# Designing a nanobody against dihydroneopterin aldolase

The target is a bacterial dihydroneopterin aldolase: MSAIELRGLSCRAKVGVPDRERRKRQRVVLDLTLSLDLAAAALSDDLKDSVDYGAVEVAVRRAVEAGEFKLLERLADAALDAALAVDGRIRGASVRAVKQPAVMPKTEAVVVHLSKSRQSRP

The starting nanobody, numbered sequentially along its chain: QVQLVESGGGLVQPGGSLRLSCAASRSIIEDYIVGWYRQAPGKERESVASHVFEDVTNYADSVKGRFTISRDNAKNTVYLQMNSLKPEDTAVYYCTTYDPRRRRFSWGQGTQVTVSS

Co-folded model of the target and the binder:
Amino acid sequence: MSAIELRGLSCRAKVGVPDRERRKRQRVVLDLTLSLDLAAAALSDDLKDSVDYGAVEVAVRRAVEAGEFKLLERLADAALDAALAVDGRIRGASVRAVKQPAVMPKTEAVVVHLSKSRQSRP
Amino acid sequence: QVQLVESGGGLVQPGGSLRLSCAASRSIIEDYIVGWYRQAPGKERESVASHVFEDVTNYADSVKGRFTISRDNAKNTVYLQMNSLKPEDTAVYYCTTYDPRRRRFSWGQGTQVTVSS
């Protein structure tokens, strides 16, 4: 299955279990992978045969930055739902959501990796 | 919560046109993603079209060039203009919205489109 990757999407999100952690936005970095058939776009050189990944980035950023999340897993799920909503030709998506944990200073990052396929969503 | 009601379906001959409308019970703001899905008898539901932000539209390959999605946020309405209809377009058509801020996907009850001689 061919794919498009959007790497290093830096978002400012309200995430954390304690209420105080969600008062200020934190940097969360997303790597998105969109699974779809790219054969037609590779032949035609026509954007309409591919996904507008700029639109995907904006939709994902809006969902992640507008939301408030206790768990990074829920933030990652929201990113996937937004990506899949943009274009019905996306067969599935995965995301790596990366956050630096304030309460674990000797840990470089917490990473959540989630995947969804279109078959589980309209 | 957004409630969606579709209208404009019906029986049409091949080559004909229909315009579907979808009335929303609340404001559809610019950052909602709106779309149309369809389900033919015995088949899985499939995406037909989506409208993202002001000008980004996406279409299933089977309808590209024949269908046009649009929306009028002031009227809380989503449209699907269907031209050059084929018997294969026969299905129940569902309007959808996705609210990214609330992570809420909403469906209408659907409207039947039948393309038959």

Every structure and effect described here is a computed prediction, and none rests on a binding measurement.

## 1. Mutant I28N

With I28N, predicted affinity rises, and this mutant becomes the running best. Position 28 lies in the binder's CDR1, and neither isoleucine nor asparagine makes steady contact with the target. Elsewhere, the binder's Asp31 loses its packing against target Arg62, as does its Phe53 against target Ala55. These contacts do not explain the gain.

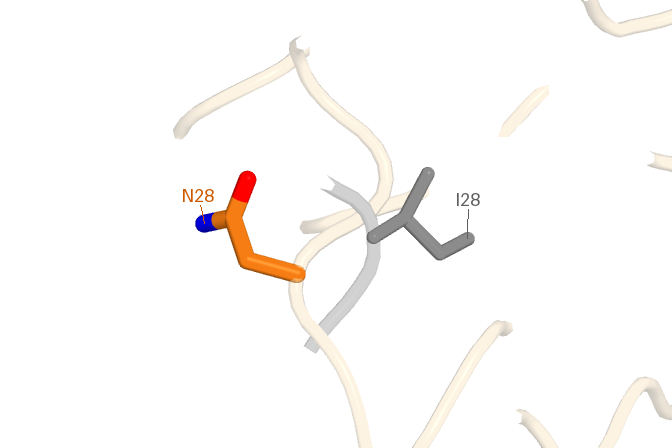
Close-up of I28N, with the old side chain gray and the new one orange; target residues, blue in these close-ups, are too distant to be drawn here. Dashes in these pictures mark polar contacts in a single prediction; the discussion ignores those that don't recur across predictions.

## 2. Mutant R103G

R103G makes predicted affinity fall, so it is set aside. In CDR3, Arg103 hydrogen-bonds to the backbone of target Ala66 and lies against Phe69 and Ala78. Glycine has no side chain to do either job and only grazes target Arg74, which probably accounts for the loss.

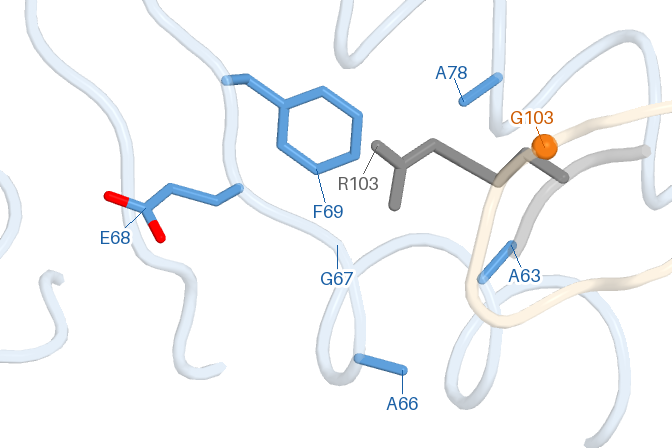
R103G beside target Ala66, Phe69 and Ala78.

## 3. Mutant Y98F

Predicted affinity falls with Y98F, and the running best is unchanged. This CDR3 mutation removes only a hydroxyl group, and both rings rest on the target's helical Asp81, Ala82 and Ala85. The binder's Phe105 even gains contact with target Pro122, so the contacts offer no clear reason for the decline.

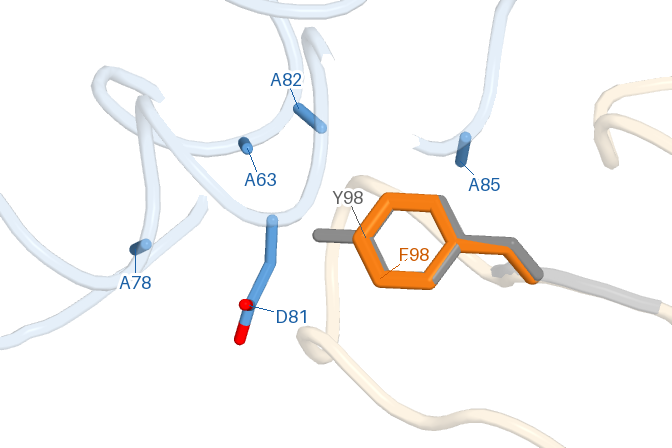
Y98F with target Asp81, Ala82 and Ala85.

## 4. Mutant F105P

F105P brings a steep fall in predicted affinity and is discarded. Phe105, in CDR3, lies against target Asp81, Ala85 and Arg121. With proline there, the binder cannot be placed confidently on the target. Proline removes the broad aromatic face and restricts the backbone, and either change could be responsible.

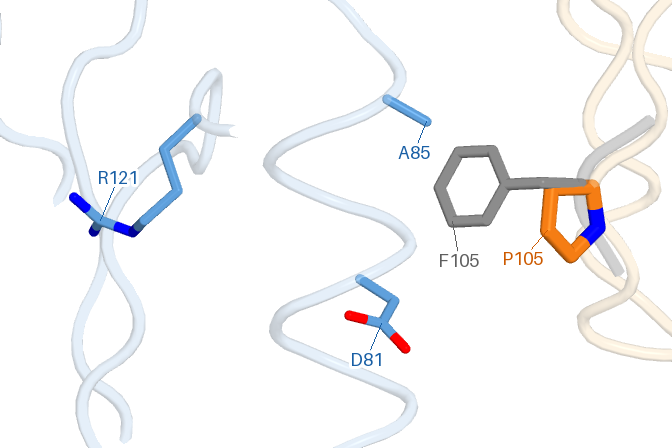
F105P near target Asp81, Ala85 and Arg121.

## 5. Mutant N58Y+F105W

For N58Y+F105W, predicted affinity falls sharply, and neither mutation is kept. Asn58, in CDR2, hydrogen-bonds to the backbone of target Val86 and touches Asp87, while Phe105 covers Asp81, Ala85 and Arg121. The mutant has no reliable modelled pose. Both replacements are bulkier and may crowd these sites, but their effects cannot be separated.

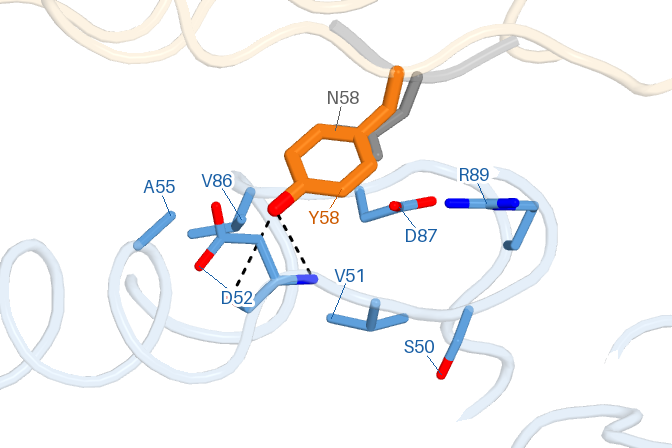
N58Y near target Val86 and Asp87.

## 6. Mutant Y98F+R103G

Y98F+R103G produces a large rise in predicted affinity, and the pair enters the running best. Phe98 keeps the tyrosine's contacts with target Asp81, Ala82 and Ala85 and also reaches Ala63. Gly103 gives up the arginine's contacts but forms a backbone hydrogen bond to target Arg74. The binder's Arg104 now lies against Arg74 too, despite their like charges.

Some contacts are lost, including the salt bridge from binder Lys64 to target Asp49. Each mutation alone was unfavorable on the same background, so the benefit belongs to the combination. Together they may let CDR3 settle differently against the target's helices.

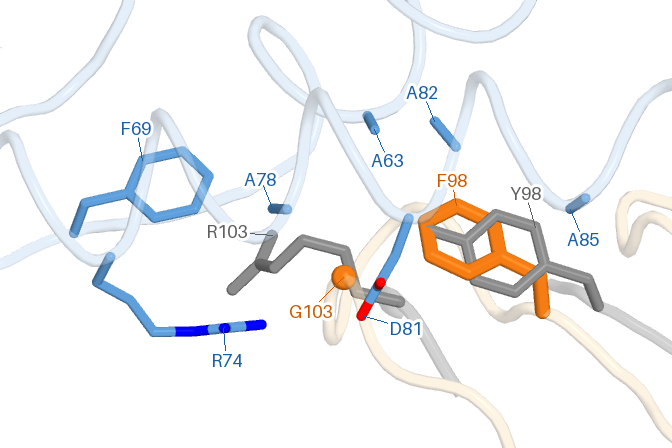
Y98F+R103G with target Ala63, Arg74, Asp81, Ala82 and Ala85.

## 7. Mutant R104Q+F105H

Predicted affinity falls a long way with R104Q+F105H, which is not carried forward. Gln104 removes the like-charge pairing with target Arg74 but holds no steady contact. His105 only brushes target Ala85, where phenylalanine covered both Asp81 and Ala85.

The binder's Phe98 and Pro100 also leave target Ala63, and Gly103 loses its hydrogen bond. CDR3 appears to loosen as a whole, which the restored Lys64 salt bridge does not offset. Neither mutation can be blamed individually.

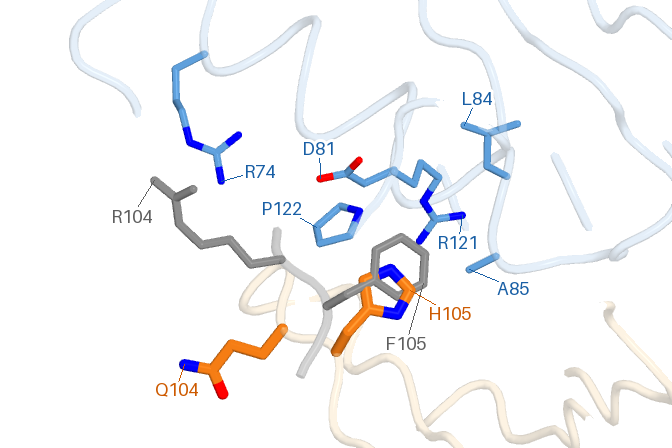
R104Q+F105H near target Arg74, Asp81 and Ala85.

## 8. Mutant V52D

V52D causes a large fall in predicted affinity and is dropped. Val52, in CDR2, makes a nonpolar contact with target Val86, whereas the aspartate mutant yields no trustworthy pose. A carboxylate pressed against valine would shed water without gaining a polar partner, a likely source of the penalty.

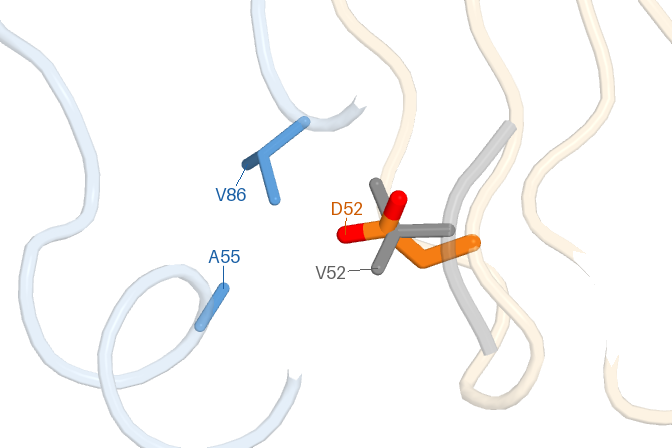
V52D laid onto the earlier design's pose, with target Ala55 and Val86.

## 9. Mutant P100F

Predicted affinity rises with P100F, which joins the running best. At this CDR3 position, proline touches only target Ala63, while phenylalanine extends along the helix over Ala59, Arg62 and Ala63. Alanines leave room for a large ring, and arginine offers a long side chain to lie against, so broader packing plausibly explains the gain.

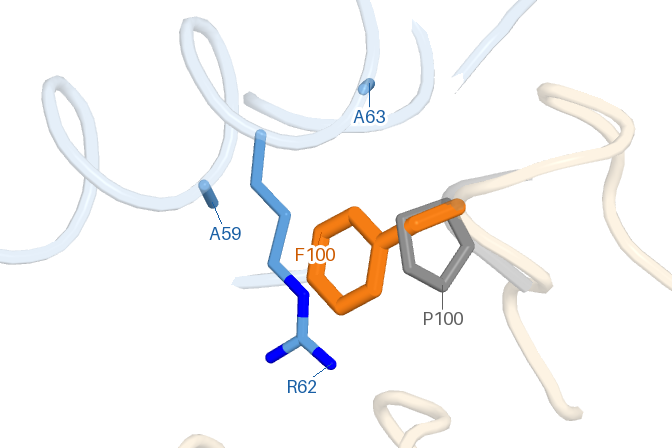
P100F against target Ala59, Arg62 and Ala63.

## 10. Mutant F105D

On making F105D, predicted affinity falls, so the running best keeps Phe105. Aspartate forms a salt bridge with target Arg121, but it gives up the ring's packing on Asp81 and Ala85 and brings negative charge close to Asp81. The new ion pair apparently cannot repay those costs, even with added contacts from binder Tyr37 and Trp107 to target Arg118 and Pro122, respectively.

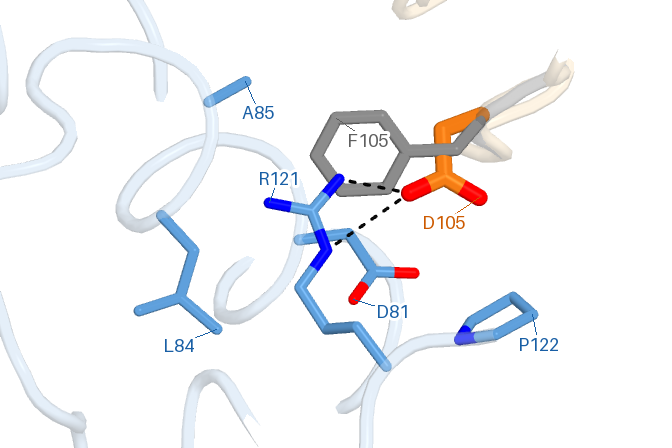
F105D with target Asp81, Ala85 and Arg121.

## 11. Mutant N58V+G103R

N58V+G103R is set aside after a sharp fall in predicted affinity. Its position on the target is uncertain. Valine's side chain cannot reproduce Asn58's hydrogen bond to target Val86, and arginine may disturb the close backbone approach of Gly103 to target Arg74. Restoring Arg103 also separates the pair that helped in mutant 6. Either mutation, or both, could be at fault.

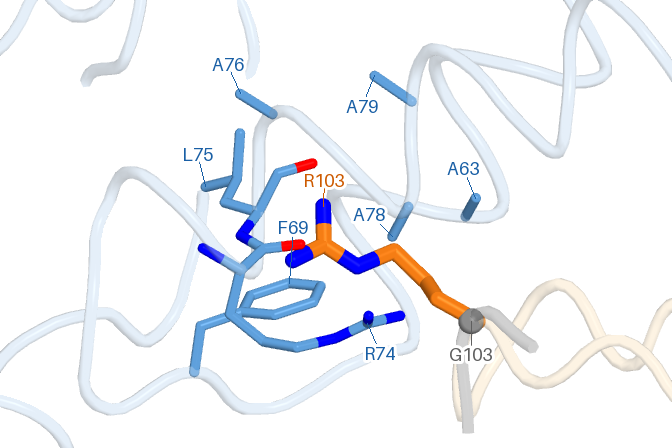
G103R laid onto the earlier design's pose, near target Phe69, Arg74 and Ala78.

## 12. Mutant F53L

F53L leaves predicted affinity about the same, and the running best stands. In CDR2, Phe53 rests on target Val58 and Ala59, while leucine leans on Arg62 instead. One packing contact seems able to substitute for another here, suggesting that an aromatic ring is not essential.

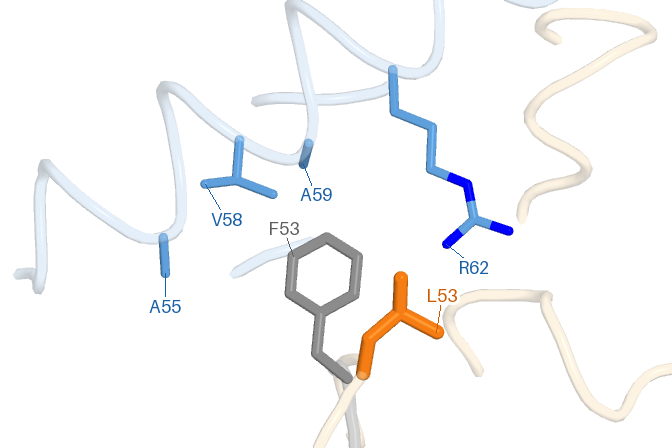
F53L beside target Val58, Ala59 and Arg62.

## 13. Mutant F53K+F100L

With F53K+F100L comes a large fall in predicted affinity, and both mutations are left behind. Lys53 makes no steady contact, abandoning target Val58 and Ala59. Leu100 retains target Arg62 and Ala63 but misses Ala59, and the binder's Phe98 loses Ala63. Thinner coverage of this helix probably outweighs the contacts gained elsewhere, including a backbone hydrogen bond from binder Arg102 to target Arg74.

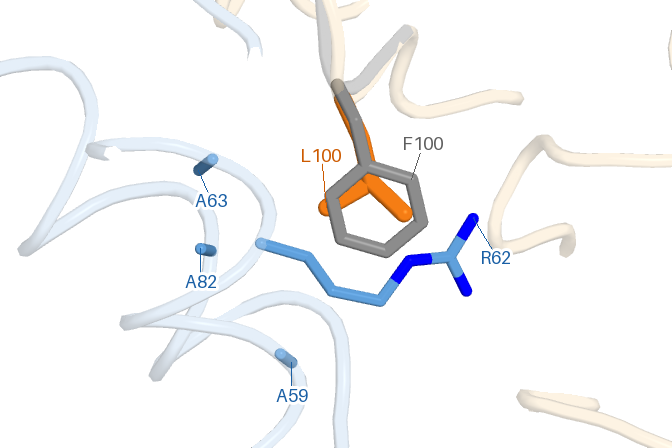
F100L, from the double mutant, with target Ala59, Arg62 and Ala63.

## 14. Mutant F100L

Under F100L alone, predicted affinity falls, so Phe100 stays. Leucine reaches the same target residues as phenylalanine, Ala59, Arg62 and Ala63, and binder Arg102 again bonds to target Arg74. However, Phe98 again loses target Ala63, so the larger ring may both cover more surface and support its neighbor. The fall is milder than in mutant 13, suggesting that Lys53 adds a cost of its own there.

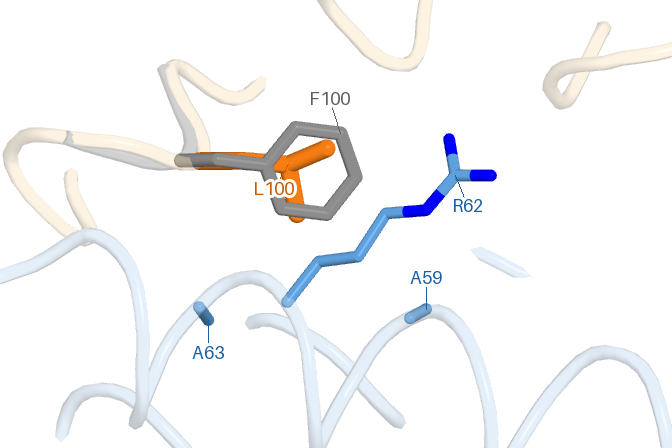
F100L against target Ala59, Arg62 and Ala63.

## 15. Mutant F100K+R101Y

Predicted affinity falls for F100K+R101Y, leaving the running best as it is. Lys100 touches target Arg62, Ala63 and Ala66, but loses Ala59 and places positive charge near Arg62. Tyr101 rests on target Ala66, where arginine only skimmed Ala66, Gly67 and Glu68. The binder's Phe53 also trades target Ala59 for Ala55. Repulsion and the missing ring at position 100 are plausible causes, although neither mutation is tested alone.

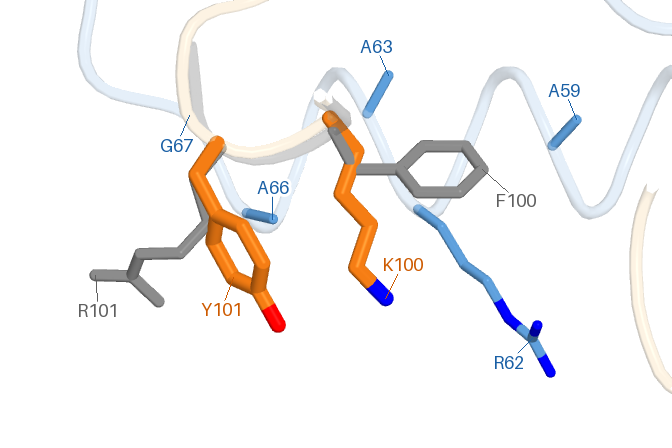
F100K+R101Y with target Ala59, Arg62, Ala63 and Ala66.

## 16. Mutant D31N

D31N makes no appreciable difference to predicted affinity and is not adopted. Asp31, in CDR1, has only a glancing contact with target Arg62, and asparagine has no steady contact at all. The negative charge seems to contribute little at this edge of the interface.

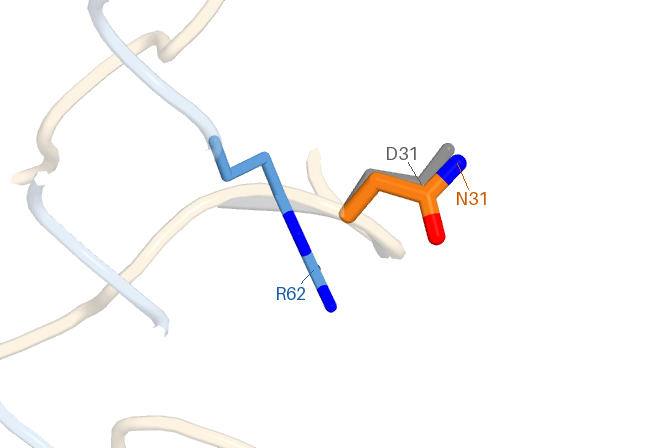
D31N near target Arg62.

## What the predictions favor

The best design overall is mutant 9, which carries I28N+Y98F+P100F+R103G: QVQLVESGGGLVQPGGSLRLSCAASRSNIEDYIVGWYRQAPGKERESVASHVFEDVTNYADSVKGRFTISRDNAKNTVYLQMNSLKPEDTAVYYCTTFDFRRGRFSWGQGTQVTVSS

Its predicted affinity is far above that of the starting nanobody, and its interface is modelled with confidence.

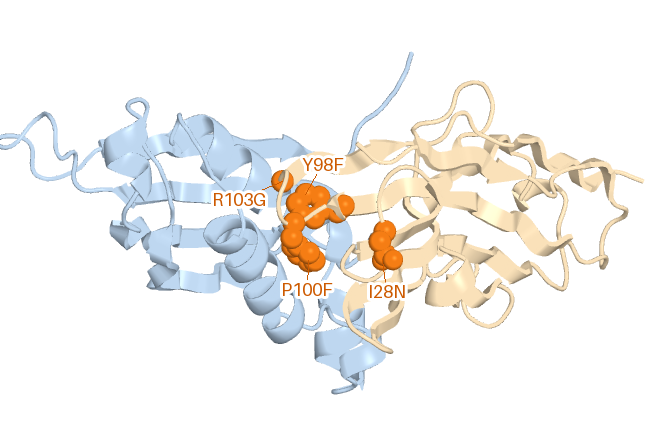
The whole final complex, with the target pale blue, the binder pale orange and the side chains that differ from the start as orange spheres.

The predictions favor aromatic CDR3 side chains spread over the target's alanine-rich helices. The binder's Phe100 covers target Ala59, Arg62 and Ala63, Phe98 bridges Ala63 to Asp81, Ala82 and Ala85, and Phe105 covers Asp81 and Ala85. Phe98 and Gly103 are favored as a pair, with the glycine backbone bonding to target Arg74 and binder Arg104 packed alongside.

In CDR2, the predictions favor nonpolar Val52 against target Val86 and either phenylalanine or leucine at position 53. Asn58 bonds to the Val86 backbone and seems worth keeping, though it is only ever changed alongside another residue. In CDR1, Asn28 is favored for reasons the contacts do not reveal, and position 31 accepts aspartate or asparagine.

The changes to avoid, by these predictions, are aspartate at position 52, proline or aspartate at 105, and a smaller nonpolar side chain at 100. Lysine at 53 or 100 also looks unfavorable, on evidence from double mutants. On this surface, a new salt bridge appears to be a poor trade for well-placed nonpolar packing.